# Mutating a minibinder against PuuR

The target is the HTH-type transcriptional regulator PuuR from Eubacteriales.

Target sequence: MQAENYIIAKIEKLCEKKNISRYRLAQKSGIAQSSISTLLNRKSVPTIQTLEKICDGLDITLAQFFTEDEEYPDLTSDQKQLLSDWNAMDDHQKELVKAYIQGVIRK

Starting minibinder sequence: SEEELEEIRRQRIIKVVKLQGEVLVKRGGVPEEEVEKFLRFLEDTPMTPELVLDTMRDFVEDLAKKYPSPELRRIVRAILREIERQKRILEALR

Folding the sequences together gives this model.
């Protein structure tokens, strides 16, 4: 899916930008090395909980993860709109959306 | 192809790292299972050759903190020098 490709590519880009190795990411996130490997091989869809742990390991918030710091050339207008909508939400709205996304991705 | 050359370079570096892993266990006092788990991670995770070297650097620096001994520190310093040498070789090939 386009969303998974965006998320994995963003994780890779943030690691590069922050000079964080794959080993350090697993350590700082509290995620097993095998799980990081599976994720980066695009063999699994990260849950919201997994993404939150990764953001903690990168010292950013989930909102910052989705904020446009650098442009991805292949973002669709739908993807850009999703990020804009996310940034407009308060904390309560974000919790509702997190729960909904988790339910949709797990099916 | 360039992808094939990158994989060859990556595999060459992994071979060096595996030899260093043997020294970490045999002389450094690092548990064998810890090194084996890390080496599997290196092999299984998508990485450029340069990133393999950066990943090994982080691992051995953490080992020196976790298992403080003069012998392990000497081994880690030698590994770090070899990592820098390999980075210069990769840079020259670019």
């Amino acid at each position: 899916m386009q969303a998974e490709n965006y998320i994995i590519a963003k994780i890779e880009k943030l690691c590069e930008k922050k000079n964080i190795s794959r080993y350090r990411l697993a350590q700082k996130s509290g995620i097993a090395q095998s799980s990081i490997s599976t994720l980066l091989n695009r063999k699994s869809v990260p849950t919201i909980q997994t993404l939150e742990k990764i953001c903690d390991g990168l010292d950013i918030t989930l909102a910052q993860f989705f904020t446009e710091d650098e442009e991805y050339p292949d973002l669709t207008s739908d993807q850009k709109q999703l990020l804009s909508d996310w940034n407009a939400m308060d904390d309560h709205q974000k919790e509702l959306v997190k729960a909904y996304i988790q339910g949709v991705i797990r099916k | 192809s360039e992808e094939e050359l990158e994989e060859i370079r990556r595999q060459r570096i992994i071979k060096v790292v595996k030899l260093q892993g043997e020294v970490l266990v045999k002389r450094g006092g690092v548990p064998e299972e810890e090194v084996e788990k890390f080496l599997r991670f290196l092999e299984d995770t998508p990485m450029t050759p340069e990133l393999v070297l950066d990943t090994m650097r982080d691992f051995v620096e953490d080992l020196a903190k976790k298992y403080p001994s003069p012998e392990l520190r000497r081994i880690v310093r030698a590994i770090l020098r070899e990592i820098e040498r390999q980075k210069r070789i990769l840079e020259a090939l670019r």

All structures and effects described here are predictions from a model, and none has been tested by experiment.

Mutant 1. The D62F form of the binder is predicted to grip the target far less tightly than the starting design, which is our first template (the best design so far, on which each mutant is built). D62, in the binder's helix 3, lies against target Y23, hydrogen-bonds to Y23 and Q27, and forms a salt bridge with target R24. Phenylalanine can make neither the hydrogen bonds nor the salt bridge, and the mutant cannot be placed reliably on the target. This suggests that the site needs a polar partner more than extra hydrophobic surface. The template keeps D62.

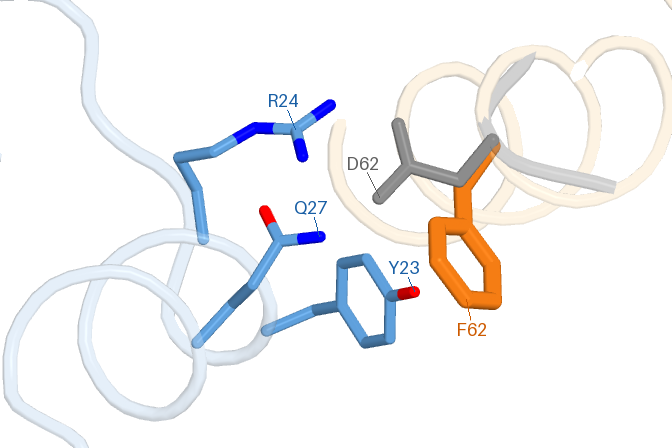
D62F laid onto the template's pose near target Y23, R24 and Q27, with the old side chain in gray, the new one in orange and target residues in blue. Only one of the repeated predictions is pictured each time, with dashes for its possible hydrogen bonds; the text counts only contacts that most of the models share.

Mutant 2. The variant carrying T45H and P46T shows reduced predicted binding. Both positions are in the loop between binder helices 2 and 3. T45 touches target R22 and S37 and hydrogen-bonds to S37, while P46 rests against target L40 and N41. With the replacements, no dependable binding geometry emerges. Histidine may be too bulky for the threonine's place, or losing proline may loosen the loop, but the paired change cannot tell us which matters. Neither mutation is kept.

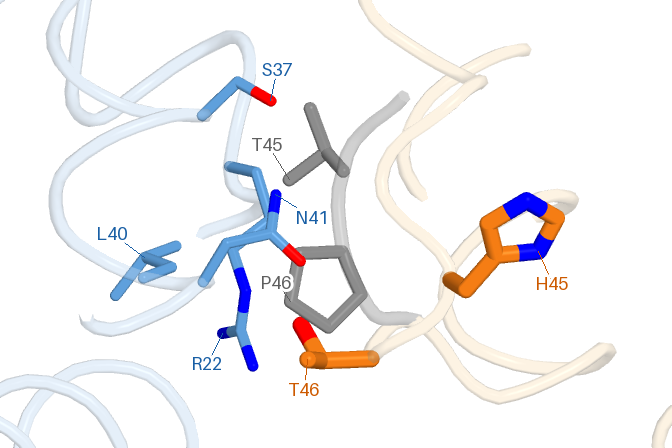
T45H and P46T laid onto the template's pose, with target R22, S37, L40 and N41.

Mutant 3. The predicted effect of K37E on binding is favorable. The lysine, in binder helix 2, only grazes target Q33, whereas the glutamate settles against it. The closer fit may help, and so may removing a positive charge near a target surface that carries R22 and R24. Notice that the gain comes even though binder D58 loses its salt bridge with target R24 and binder D62 loses its hydrogen bond to target Q27. Those particular bonds appear dispensable. The K37E mutant becomes the template.

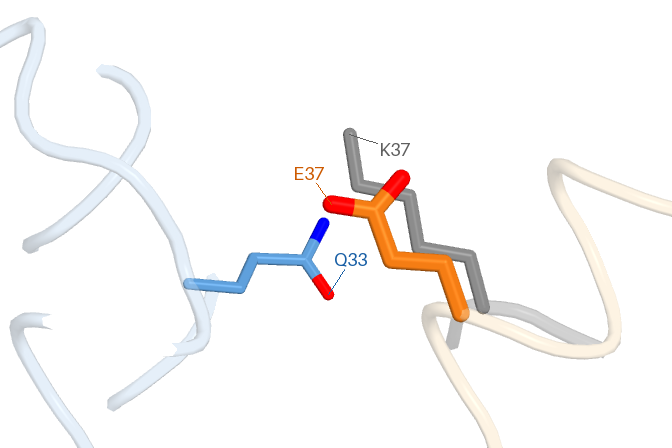
K37E beside target Q33.

Mutant 4. If E22R and D54Q were made together, binding would probably be improved. Binder position 22, in helix 1, has no lasting contact with the target as either glutamate or arginine. In helix 3, D54 brushes target N19 and S21, and the new glutamine brushes only S21. These contacts do not explain the gain, and neither mutation can be credited separately. Both enter the template.

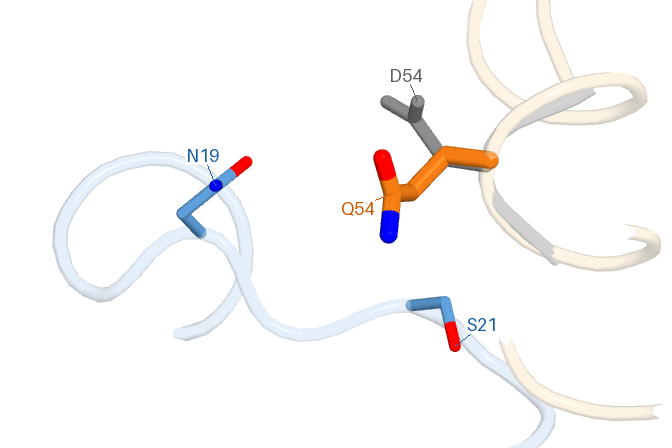
D54Q with target N19 and S21.

Mutant 5. The F59W variant's predicted affinity stays about level with the template's. F59, in binder helix 3, leans against target Y23, and tryptophan does the same, while binder F41 loses its contact with target S37. Either aromatic side chain seems able to partner the tyrosine, with no evident reward for the larger ring. The template retains F59.

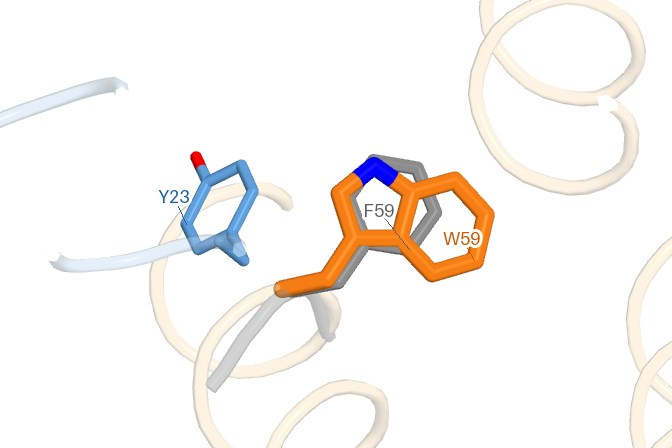
F59W next to target Y23.

Mutant 6. The T55S form is predicted to grip the target more tightly. T55, in binder helix 3, sits against target Y23, and serine instead makes a hydrogen bond to that residue's backbone. Serine is threonine without the methyl group, so a plausible reading is that the smaller side chain brings its hydroxyl closer to the main chain. Other contacts shift too. Binder T45 now reaches target L40, binder L51 draws away from target S21 and R22, and binder D62 no longer rests against Y23, though it still hydrogen-bonds to it. T55S joins K37E, E22R and D54Q in the template.

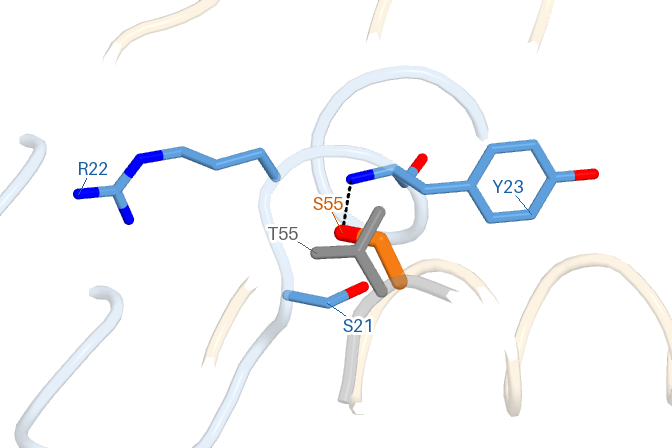
T55S with target S21, R22 and Y23.

Mutant 7. The variant combining F41T and S55W shows sharply reduced predicted binding. F41, in binder helix 2, nestles among target R22, Y23, Q33 and I36, and S55 bonds to the backbone of Y23. The mutant has no well-defined position on the target. Threonine probably leaves much of the phenylalanine's space empty, while tryptophan probably crowds a spot that suits serine. Either could account for the loss, and both are discarded.

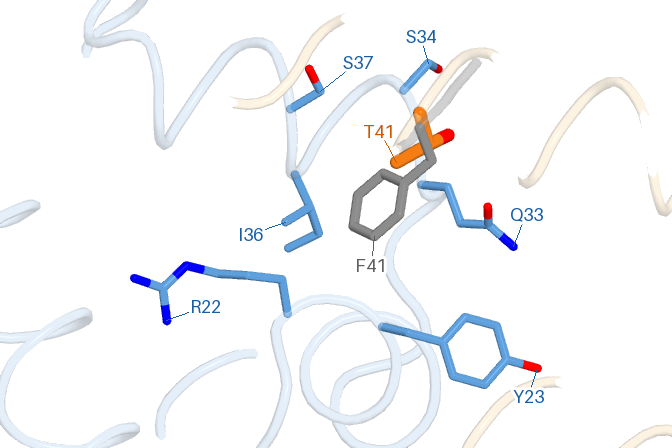
F41T laid onto the template's pose, among target R22, Y23, Q33, S34, I36 and S37.

Mutant 8. The computed effect of S55E on binding is strongly unfavorable. The serine's hydrogen bond to the backbone of target Y23 gives way to a complex with no trustworthy arrangement. Glutamate is longer and charged, and holding a carboxylate close against the target costs it much of its contact with water. Both size and charge may therefore count against it, even with target R22 nearby. S55 stays.

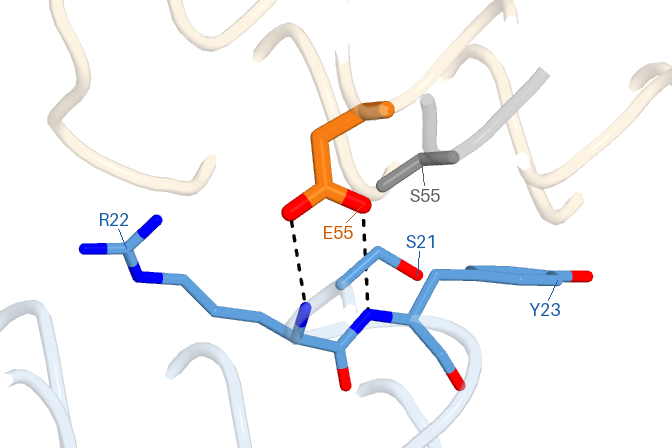
S55E with target S21, R22 and Y23.

Mutant 9. If D58M were made, binding would probably be severely compromised. D58, in binder helix 3, hydrogen-bonds to target S21 and lies against Y23 and R24. With methionine there, the model finds no convincing way to seat the binder. The template already lacks this aspartate's salt bridge, so the likelier losses are the bond to S21 and a short, negative side chain beside the positive R24. The mutation is dropped.

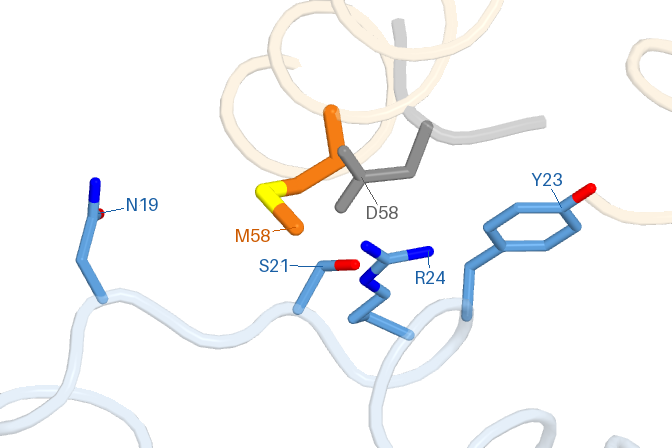
D58M with target N19, S21, Y23 and R24.

Mutant 10. With R9L and K18R, the predicted affinity stays roughly level with the template's. Both positions belong to binder helix 1, and neither engages the target consistently before or after mutation. Binder D62 regains its close contact with target Y23, without noticeable benefit. A neutral result is unsurprising for side chains outside the interface, and the template is unchanged.

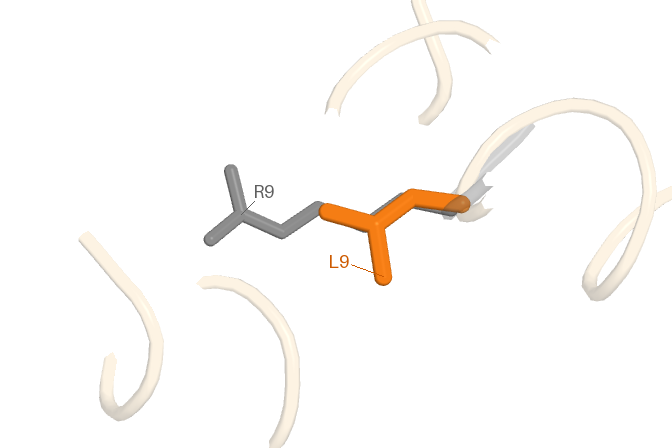
R9L, with no target residue close enough to be drawn.

Mutant 11. The form carrying F41L and D62N is predicted to grip the target much less tightly. In the template, binder F41 fits among target R22, Y23, Q33 and I36, and binder D62 has a hydrogen bond to Y23 and a salt bridge with R24. The mutant's placement is uncertain. Both substitutions look conservative, yet leucine gives up the flat aromatic ring and asparagine gives up the negative charge. We cannot divide the blame between them, and neither is carried forward.

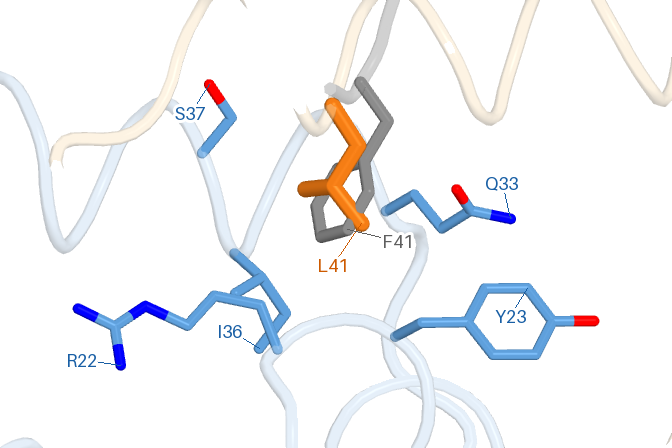
F41L among target R22, Y23, Q33, I36 and S37.

Mutant 12. The variant with S55E and F59H shows a large drop in predicted binding. Both original side chains address target Y23, S55 through a backbone hydrogen bond and F59 through packing, and the double mutant yields no credible complex. Because S55E has a similarly large effect alone, this result says little about whether histidine could serve at position 59. The template keeps S55 and F59.

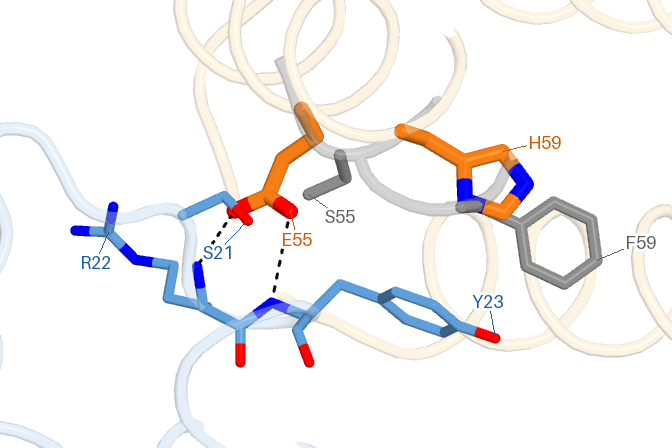
S55E and F59H with target S21, R22 and Y23.

Mutant 13. The predicted effect of F38L on binding is essentially null. F38, in binder helix 2, contacts target Y23, and leucine preserves that contact, although binder T45 loses touch with target R22. Position 38 apparently can do its job with a hydrophobic side chain that is not aromatic. With nothing gained, the template retains F38.

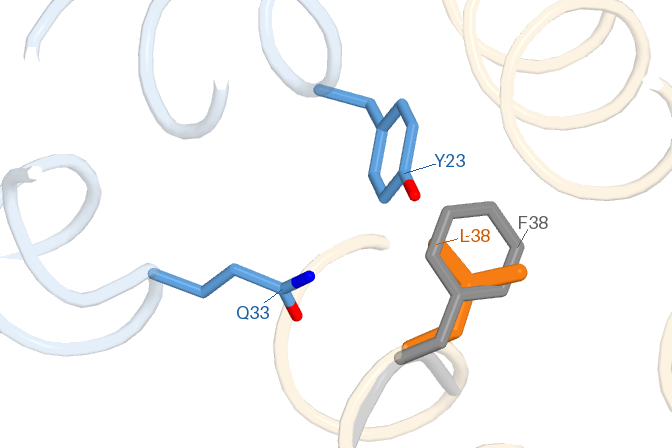
F38L near target Y23 and Q33.

Mutant 14. If F41D were made, binding would probably be badly compromised. The binder's phenylalanine lies against target R22, Y23, Q33 and I36, and with aspartate the binder has no reliable docking position. This single mutation shows that position 41 matters in its own right. One might expect an acid to suit target R22, but the site seems to need a broad nonpolar surface, which a small charged group cannot supply. F41 remains.

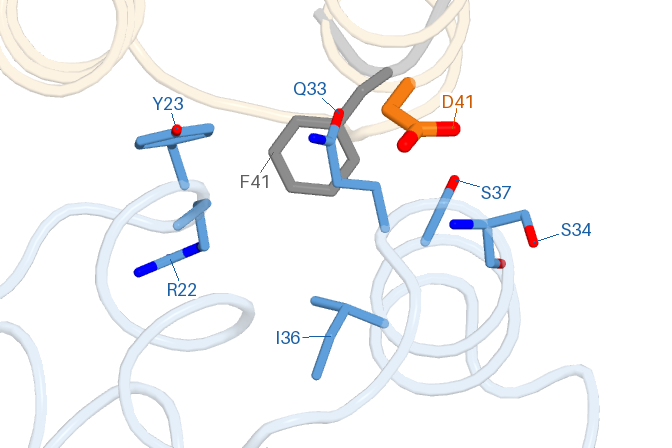
F41D laid onto the template's pose, among target R22, Y23, Q33, S34, I36 and S37.

Mutant 15. The L51V variant's affinity is expected to stay about level with the template's. L51, in binder helix 3, makes only glancing contact with target R22, as does valine, so shortening it probably costs little. The hydrogen bond from binder S55 to the backbone of target Y23 also disappears. That cautions us against attributing serine's advantage to this bond alone, since its small size may matter as much. L51V is not adopted.

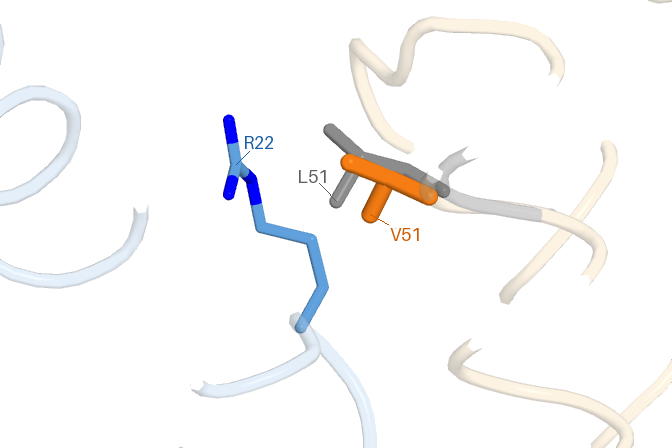
L51V beside target R22.

Mutant 16. The E37A form is predicted to grip the target less tightly. Binder E37 lies along target Q33, which alanine scarcely reaches. Elsewhere, binder T45 loses contact with target L40, and binder D62 moves against Y23. Alanine lacks the original lysine's positive charge just as glutamate does, so the result suggests that glutamate contributes something of its own, through its reach, its negative charge or both. E37 stays.

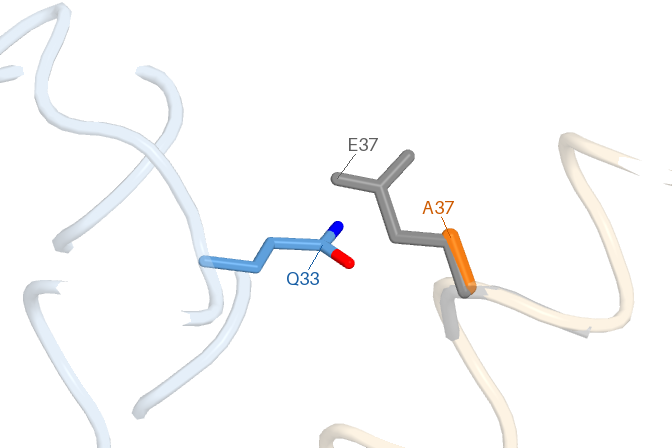
E37A beside target Q33.

Mutant 17. The S55Q variant shows reduced predicted binding. Where serine bonds to the backbone of target Y23, glutamine bonds to the backbones of both R22 and Y23 and presses against S21, R22 and Y23. However, the binder's loop loses contacts, with T45 leaving target R22 and L40 and M47 leaving R22. The longer side chain may gain its local interactions by displacing the loop, which is why a mutation has to be judged across the whole interface. The template keeps serine.

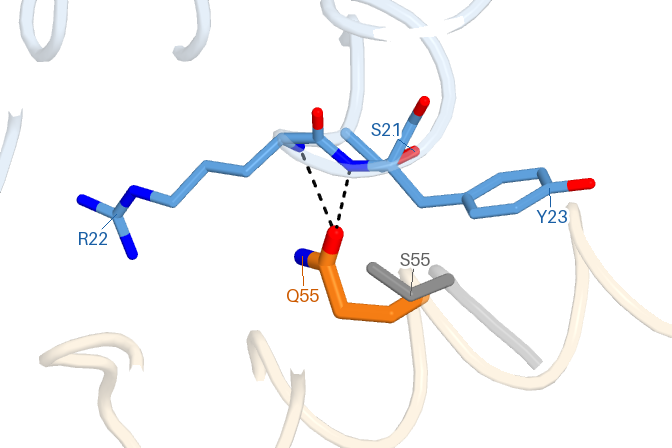
S55Q with target S21, R22 and Y23.

Mutant 18. The computed effect of F41W on binding is strongly unfavorable. Like the binder's phenylalanine, tryptophan contacts target R22, Y23 and Q33, and it adds a hydrogen bond to the backbone of Q33, but it no longer touches I36. Binder E37 also parts from target Q33, and binder T45 from R22 and L40. The larger ring probably cannot sit as deeply and pushes neighboring residues off the target. Together with the other replacements at 41, this points to a site closely matched to phenylalanine, which is retained.

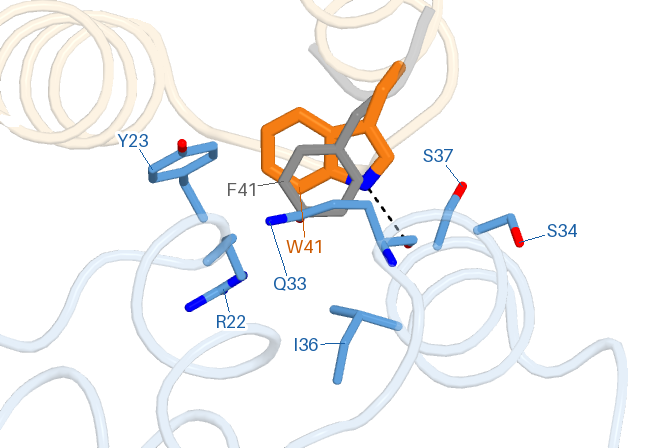
F41W among target R22, Y23, Q33, S34, I36 and S37.

Mutant 19. If E37D and D62G were made together, binding would probably be greatly compromised. Aspartate at binder position 37 keeps the charge but only skims target Q33. Glycine at 62 gives up the hydrogen bond to target Y23 and the salt bridge with R24, and it may also destabilize helix 3. Binder T45 loses target L40, and binder Q54 loses the hydrogen bonds it makes in the present template to target N19, including its backbone. The losses agree with earlier results at 37 and 62, though this pair does not separate their contributions. Neither mutation is kept.

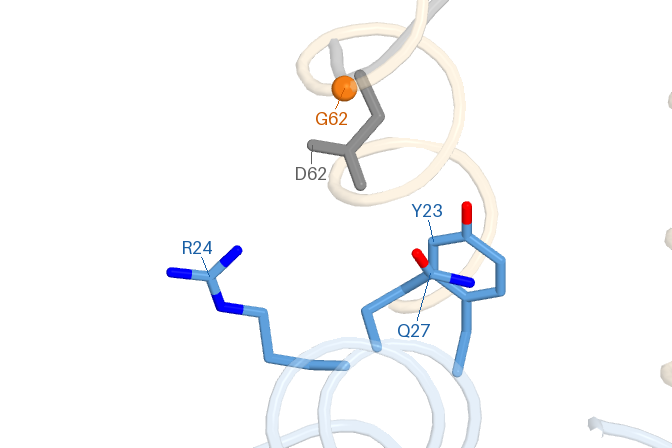
D62G with target Y23, R24 and Q27.

The best design overall is mutant 6, which carries E22R, K37E, D54Q and T55S. It is predicted to bind far better than the starting design, and its interface is modelled with confidence.

Final minibinder sequence: SEEELEEIRRQRIIKVVKLQGRVLVKRGGVPEEEVEEFLRFLEDTPMTPELVLQSMRDFVEDLAKKYPSPELRRIVRAILREIERQKRILEALR

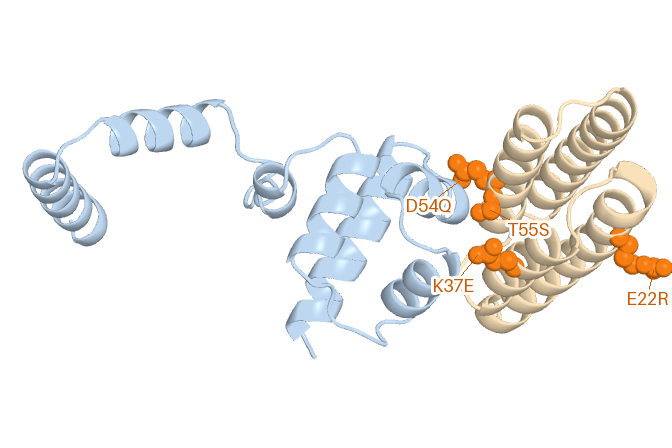
The final complex, with the target in pale blue, the binder in pale orange and the side chains that differ from the start as orange spheres.

The predictions favor a binder that surrounds target Y23 with hydrophobic side chains and meets the neighboring polar groups with closely fitting partners. At binder position 41 they favor phenylalanine, lodged among target R22, Y23, Q33 and I36. Positions 38 and 59 also contact Y23 but are more forgiving, accepting leucine and tryptophan respectively. On helix 3, they favor a small, neutral serine at 55 by the backbone of Y23, aspartate at 58 for target S21 and R24, and aspartate at 62 for Y23 and R24.

Around this center, the predictions favor glutamate at binder position 37, long enough to reach target Q33. They also favor keeping binder T45 and P46, which with D44 and M47 cover target R22, S37, L40 and N41. Binder Q54 bonds to target N19 in the final model, although its benefit is never separated from that of E22R. The changes to avoid are shrinking, enlarging or charging position 41, putting a long or charged side chain at 55, replacing the aspartates at 58 and 62 with hydrophobic residues, and adding local contacts that pull the loop away from the target.